# Side-chain swaps in an antibody Fv against a NIPSNAP domain-containing protein

The target was a NIPSNAP domain-containing protein.

Target sequence: MKILQRGIMKIAPGKMAEAMELNQKLMAISSRYGMPTTGMRMYRPFTGGGDAMHTIVFELEWDSLTEMAAFYEKMMADPEWQAQMSEWDMVLENHQVELYSVMS

Starting Fv, numbered sequentially along each chain: VH: QVQLVQSGAEVKKPGSSVKVSCKASGGVLKNYVMHWVRQAPGQGLEWMGGITIISGTADYNQRFKGRVTITADESTSTAYMELSSLRSEDTAVYYCAREISFLPFKIPLAYWGQGTLVTVSS VL: DIVMTQTPLSLSVTPGQPASISCRSSQSLLDFLLMNHLHWYLQKPGQSPQLLIYFGSFRYSGVPDRFSGSGSGTDFTLKISRVEAEDVGVYYCMQSFTNLLTFGQGTKLEIK

Predicted complex (target, then binder):
């Protein structure tokens, strides 16, 4: 059963460039552990309220919960990933993660 | 880099209330849970409750049976814990502690305040 | 409530020797993502608690590699390969499998 992971990020005013730089570093770390890139997408709200200018939606598709769990277990053991934690606190005002079953 | 700073020590009489504050600084994240943990002298750690800062939604340890109220001021990144109907056994150090938010999971109680001693004596 | 039971409650160790602390939960802490919601903390004398190990086995940033966590489900172990004077304090396990967080009783580590 495929799983869609959707992250909704609210970037602090004036921090978008810094957030994108952090994201590039995070993607480099993630690629070491085989993060799937098929189905990976980033979105900005086309319409919306006052926060739309600072919102980024990230989607990633996993072939299974087991694949997702194995990936994050490896990521959590990486000191570079742990270092990202405090840096994201400086740019991200809100972050929500949703998991969906992909219906065929 | 995230720092939690709590209000100062208090001396209270039985039957009164105490309100302890915890201010988070050093970051802008607001979608996390701030927890309250107490420690009576010479005793272990006891979780009291927690609040999600951005929503103001709180969860409580039922052992306190409505004597604890946890609130937050999102604009100042400050959480509050109020304990009412104080008893001598409520004499303890009260800690706030914050989770670290990771995708798609959270690591609870990673950052801790310095603690606030509340003494309840007649 | 999930009950967390630590053994031993007190431990006296010669410097340089290993130490081992057990934590047992009244129910499995393993979620459907295969994550163990078990964490280890150290409270040094006169200090606030500090995170050592999260999700059963991952060392938190800045924690020396002589600390290791193992176990799954209901039985967990914290090991210190070579105890140093700075390791003195009380060690707690804590579960976050539910929103109602619970701690073990604590294990006091002393140097003899």
């Amino acid at each position: 059963m495929k799983i869609l992971q959707r992250g909704i990020m609210k970037i602090a005013p004036g921090k978008m460039a810094e957030a994108m730089e952090l994201n590039q570093k995070l993607m480099a770390i993630s690629s070491r552990y085989g993060m799937p890139t098929t189905g990976m997408r980033m979105y900005r709200p086309f319409t919306g309220g006052g926060d739309a200018m600072h919102t980024i939606v990230f989607e990633l598709e996993w072939d299974s919960l087991t694949e997702m769990a194995a990936f994050y277990e490896k990521m959590m053991a990486d000191p570079e990933w742990q270092a990202q934690m405090s840096e994201w606190d400086m740019v991200l005002e809100n972050h929500q993660v949703e998991l969906y079953s992909v219906m065929s | 880099q995230v720092q939690l700073v709590q209000s100062g020590a208090e001396v209270k009489k039985p039957g009164s209330s105490v309100k302890v504050s915890c201010k988070a600084s050093g970051g802008v994240l607001k979608n996390y849970v701030m927890h309250w943990v107490r420690q009576a002298p010479g005793q272990g750690l006891e979780w009291m409750g927690g609040i999600t800062i951005i929503s103001g939604t709180a969860d409580y340890n039922q052992r306190f049976k409505g004597r604890v109220t946890i609130t937050a001021d999102e604009s100042t990144s400050t959480a509050y814990m109020e304990l009412s109907s104080l008893r001598s056994e409520d004499t303890a150090v009260y800690y706030c502690a914050r989770e670290i938010s990771f995708l798609p999971f959270k690591i609870p109680l990673a950052y801790w305040g310095q603690g606030t001693l509340v003494t309840v004596s007649s | 409530d999930i009950v967390m039971t630590q053994t031993p409650l007190s431990l006296s160790v010669t410097p340089g020797q290993p130490a081992s602390i057990s934590c047992r939960s009244s129910q499995s802490l393993l979620d459907f993502l295969l994550m163990n919601h078990l964490h280890w903390y150290l409270q040094k004398p006169g200090q606030s608690p500090q995170l050592l190990i999260y999700f059963g086995s991952f060392r938190y940033s800045g924690v020396p590699d002589r600390f290791s966590g193992s176990g799954s489900g209901t039985d967990f172990t914290l090991k210190i390969s070579r105890v140093e004077a700075e390791d003195v304090g009380v060690y707690y396990c804590m579960q976050s499998f539910t929103n109602l967080l619970t701690f073990g009783q604590g294990t006091k580590l002393e140097i003899k």

Nothing was measured in the lab: all structures were computed, and each effect was judged from the predicted interface.

## VH V28->T / VL S57->K

VH V28, in CDR-H1, touched target M90, V91 and E93 and shared a backbone hydrogen bond with D89. VL S57, in CDR-L2, had no stable contact. Predicted affinity increased, and the double mutant became the working design. VH T28 added hydrogen bonds to the target backbone from D89 to L92, while VL K57 formed a salt bridge with target E73. Either new polar interaction could explain the gain.

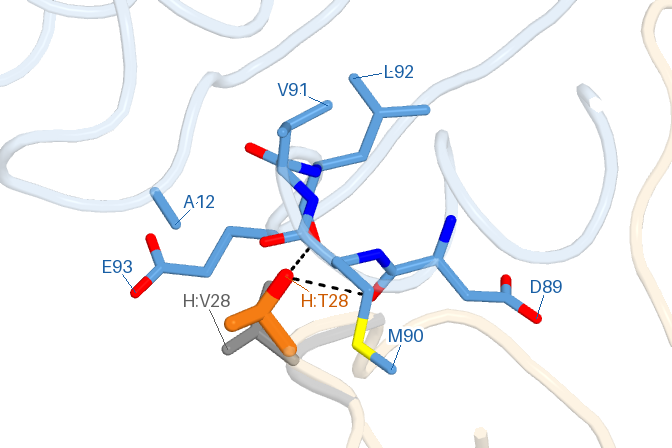
VH V28->T beside target A12 and D89 to E93, with the old side chain gray, the new one orange and target residues blue. In every panel, a dashed line is a polar contact in that particular model; a bond that most other predictions lack is treated as absent in the text.

## VH R98->S

VH R98, in CDR-H3, formed a salt bridge with target D89. Serine was predicted to weaken binding. It made no lasting target contact, and although VH Y32 picked up a hydrogen bond to target D89, this neutral partner probably could not replace a complementary charge.

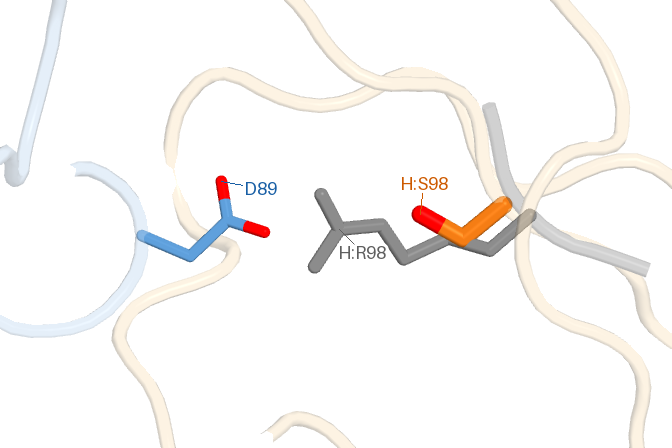
VH R98->S beside target D89.

## VH L103->N

VH L103, in CDR-H3, rested against target H95. Predicted affinity was essentially unchanged, and leucine stayed. The asparagine touched target H95 and V97, suggesting that a polar side chain of similar size could fill the same space.

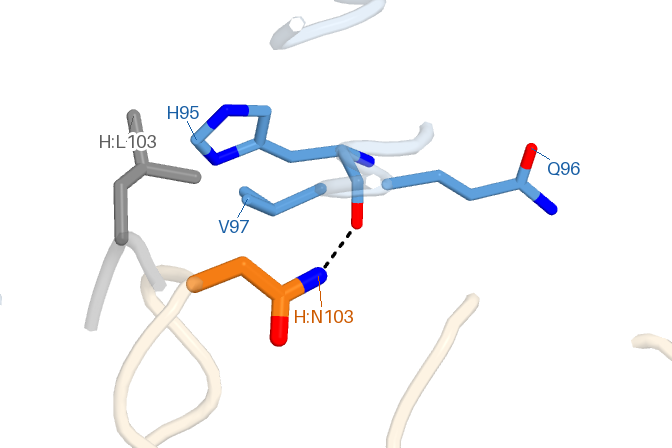
VH L103->N with target H95, Q96 and V97.

## VH L29->W

VH L29, in CDR-H1, made backbone hydrogen bonds with target D89 and L92 and lay against both residues and N94. The mutant came out behind in the prediction. Tryptophan reached target H95 but lost the bond to D89, while VH N31 and L103 lost contacts with that histidine. The bulky ring may have displaced its neighbours.

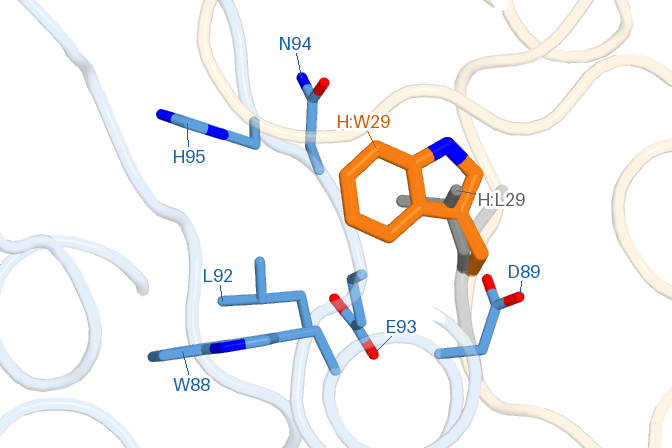
VH L29->W with target W88, D89 and L92 to H95.

## VH N31->Y / VL L33->A

VH N31, in CDR-H1, hydrogen-bonded to target N94 and the backbone of H95. VL L33, in CDR-L1, only grazed target L65, M68 and A69. Together, the swaps were predicted to impair binding. VH Y31 traded those bonds for one to target D51, and VH T28 lost its bonds to target D89, whereas VL A33 remained peripheral. Disturbed CDR-H1 bonding was a plausible cause, though neither swap was tested alone.

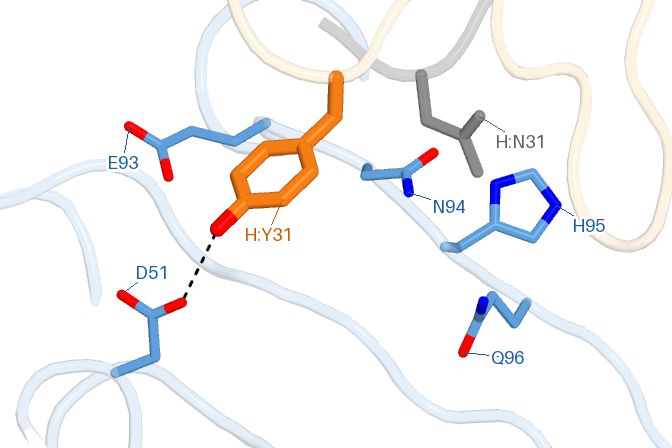
VH N31->Y with target D51 and E93 to Q96.

## VH L29->S

The side chain of VH L29 contacted target D89, L92 and N94. With serine there, the Fv was more likely to bind, by the model, and it became the working design. VH S29 kept only the backbone bond to target L92, but VH F102 gained contact with target L92 and H95, and VH I54 with target N94. A small residue may have let its neighbours settle closer, which would also fit the decline with tryptophan.

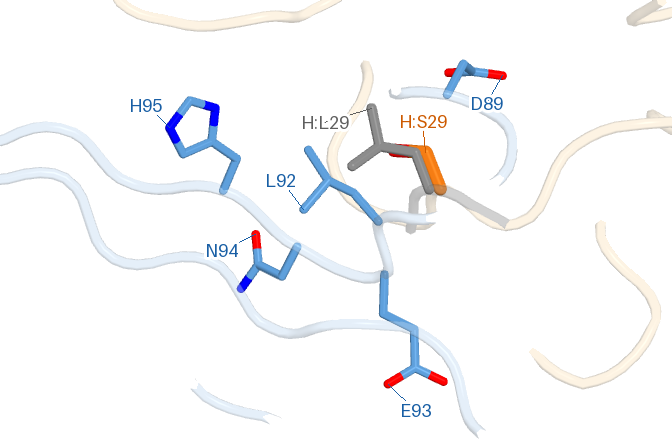
VH L29->S with target D89 and L92 to H95.

## VH F105->W

VH F105, in CDR-H3, sat against Y72 and M76 on a target helix. Predicted affinity decreased sharply. Tryptophan touched the same pair, so the local contacts did not explain the drop. VH T28 and L103 lost some hydrogen bonds to the target, hinting that the larger ring shifted the wider interface.

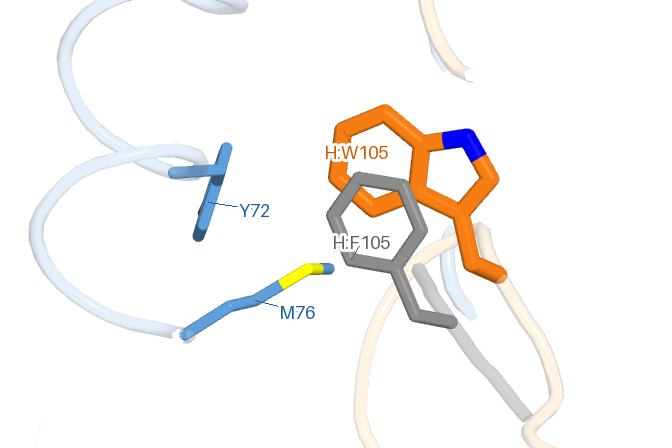
VH F105->W beside target Y72 and M76.

## VH F102->V

VH F102, in CDR-H3, nestled among target L26, W81, M85, W88, L92 and H95. The swap was predicted to weaken binding. Of those partners, valine retained only W81 and M85, and it was probably too short to fill this largely hydrophobic pocket.

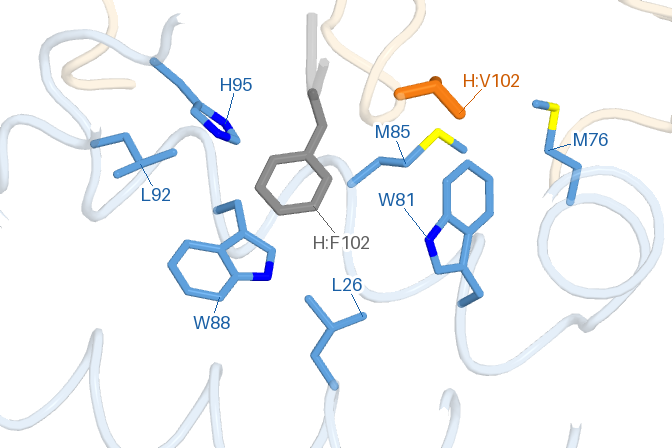
VH F102->V among target L26, M76, W81, M85, W88, L92 and H95.

## VL F58->L

VL F58, in CDR-L2, covered E73, M76 and A77 on a target helix. The model made the leucine mutant less likely to bind. Leucine kept target M76 and A77 but no longer reached E73, so the flat aromatic ring may have offered a broader contact surface.

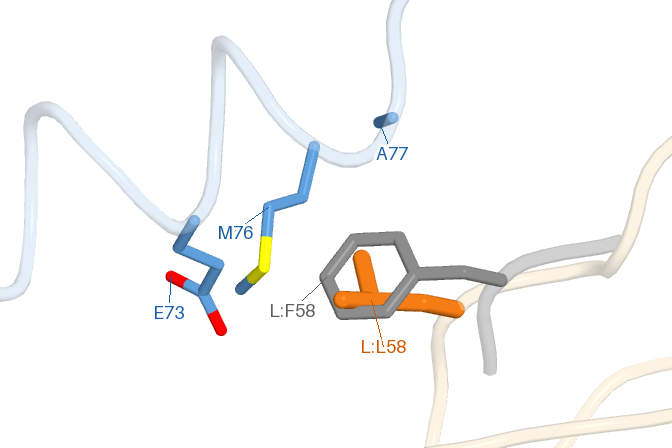
VL F58->L with target E73, M76 and A77.

## VH R98->H

VH R98 paired its positive charge with target D89. Histidine came out far behind in the prediction. The model could not place this Fv reliably, leaving no contacts to interpret. Being shorter and mostly uncharged at neutral pH, histidine probably could not sustain the salt bridge.

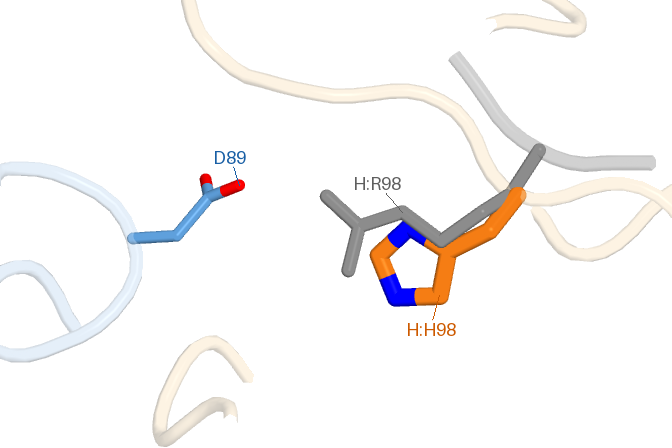
VH R98->H beside target D89.

## VH T28->V / VH L103->G

VH T28 hydrogen-bonded to the target backbone from D89 to L92. VH L103 lay along target H95 to V97, its backbone bonded to H95. Predicted affinity decreased with the pair. VH V28, lacking a hydroxyl, kept only its backbone bond to target D89 alongside nonpolar contacts, and VH G103 merely brushed target Y72, W81 and V97. Lost hydrogen bonds, lost packing or a more flexible CDR-H3 could each have contributed.

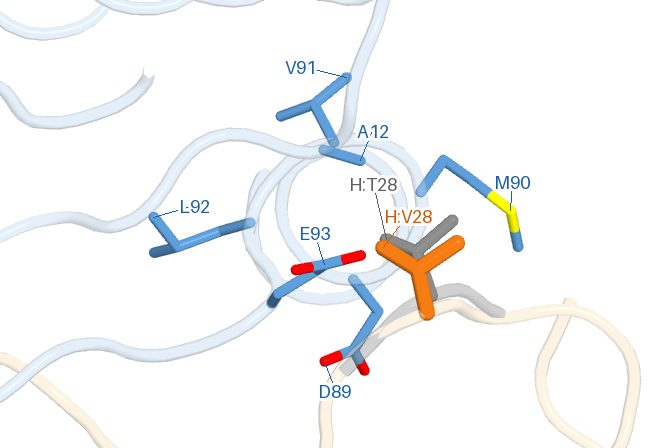
VH T28->V with target A12 and D89 to E93.

## VH K30->T

VH K30, in CDR-H1, shared a backbone hydrogen bond with E93 on a target strand. Threonine was predicted to impair binding. It kept that bond and added another to the same backbone, but VH T28 lost its bond to target V91, and VH F102 lost target L92 and H95. The branched side chain may have altered the loop, and removing a positive charge near a glutamate may also have mattered.

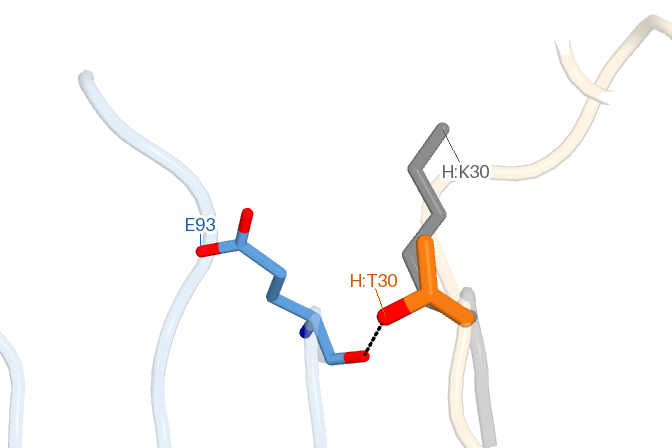
VH K30->T beside target E93.

## VL K57->R

VL K57 lay against target E73 and formed a salt bridge with it. The mutant came out level in the prediction, so lysine was retained. Arginine made the same contacts, suggesting that either long, positive side chain suited this site.

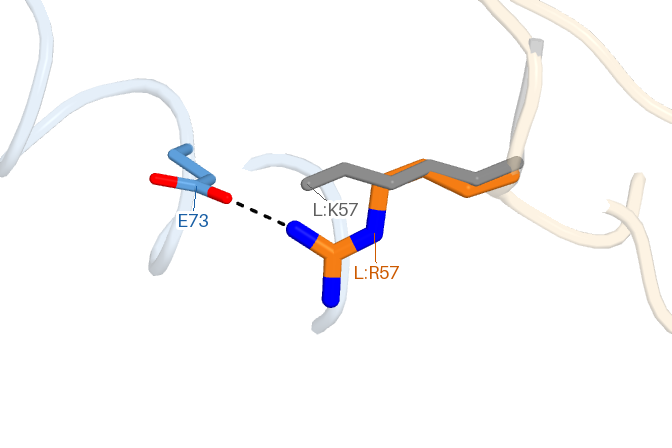
VL K57->R beside target E73.

## VH P104->I

In the working design, VH P104 of CDR-H3 touched only target Y72. Isoleucine was predicted to strengthen binding and was carried forward. It spanned target Y72 and V97, while VH F105 gained target W81 and VH F102 exchanged target L92 and H95 for Q84. The larger aliphatic side chain probably filled the space between helix and strand better, although freeing the backbone from proline may also have helped.

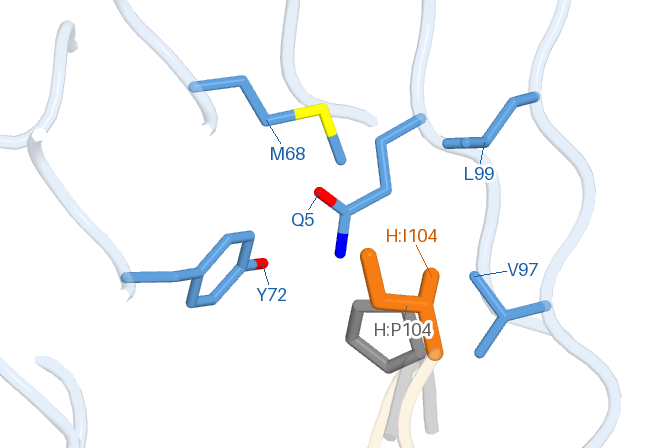
VH P104->I among target Q5, M68, Y72, V97 and L99.

## VH R98->L

VH R98 still formed its salt bridge with target D89 in the new working design. With leucine, the Fv was much less likely to bind, by the model. No dependable binding arrangement emerged. As with serine and histidine, loss of the charge pair was the likely cause, and leucine could offer the aspartate no hydrogen bond either.

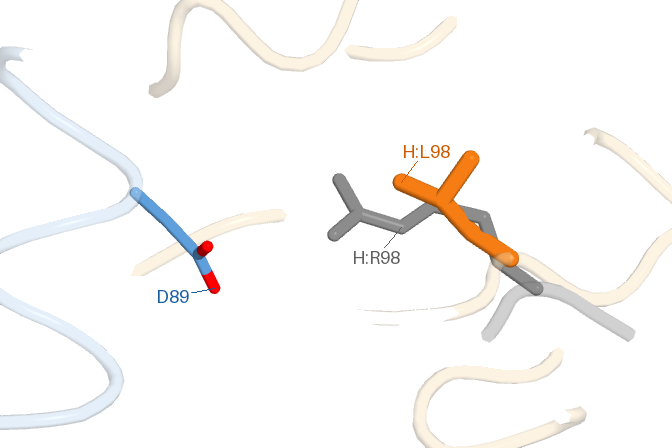
VH R98->L beside target D89.

## VH F102->I

VH F102 now contacted target L26, W81, Q84, M85 and W88. Predicted affinity decreased with isoleucine. It kept target W81 and M85 and gained M76, but lost L26, Q84 and W88. Together with the valine mutant, this suggested that the pocket called for the reach and shape of a ring as well as hydrophobicity.

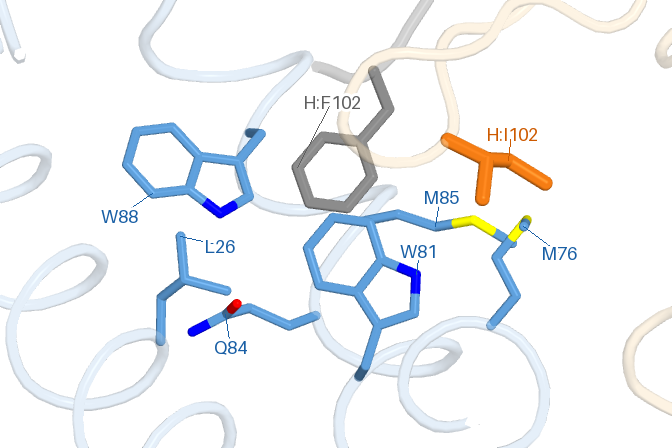
VH F102->I among target L26, M76, W81, Q84, M85 and W88.

## The design with VH V28->T / VH L29->S / VH P104->I / VL S57->K

The best design carried these four swaps. It came out far ahead of the starting Fv in the prediction, and its interface was modelled with confidence.

Final sequence: VH: QVQLVQSGAEVKKPGSSVKVSCKASGGTSKNYVMHWVRQAPGQGLEWMGGITIISGTADYNQRFKGRVTITADESTSTAYMELSSLRSEDTAVYYCAREISFLIFKIPLAYWGQGTLVTVSS VL: DIVMTQTPLSLSVTPGQPASISCRSSQSLLDFLLMNHLHWYLQKPGQSPQLLIYFGKFRYSGVPDRFSGSGSGTDFTLKISRVEAEDVGVYYCMQSFTNLLTFGQGTKLEIK

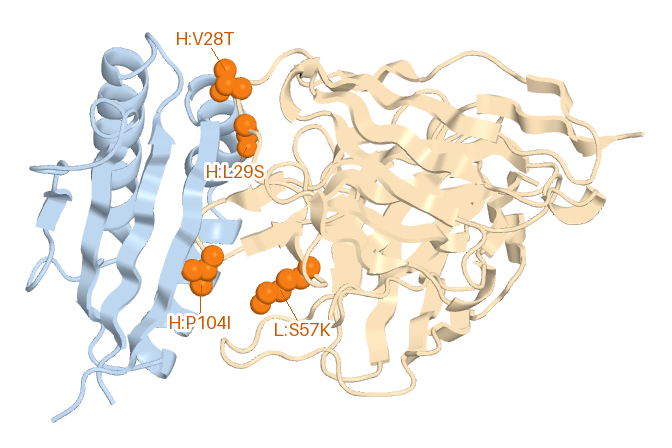
The final complex, with the target pale blue, the Fv pale orange and side chains that differ from the start as orange spheres.

## What the predictions favored

On the polar side of the site, the predictions favored arginine at VH 98, opposite target D89, and a CDR-H1 that hydrogen-bonded along target D89 to H95. That loop fared best with a small serine at VH 29 and lysine at VH 30. Threonine at VH 28, asparagine at VH 31 and a positive residue at VL 57, facing target E73, were also favored, although their advantage was seen only in double mutants.

On the hydrophobic side, the model preferred phenylalanine at VH 102, among target L26, W81, M85 and W88, and isoleucine at VH 104, between target Y72 and V97. It also preferred phenylalanines at VH 105 and VL 58, around target M76. VH 103 accepted either leucine or asparagine.

The predictions argued against removing the charge at VH 98, placing tryptophan at VH 29 or VH 105, and replacing the rings at VH 102 or VL 58 with smaller aliphatic side chains.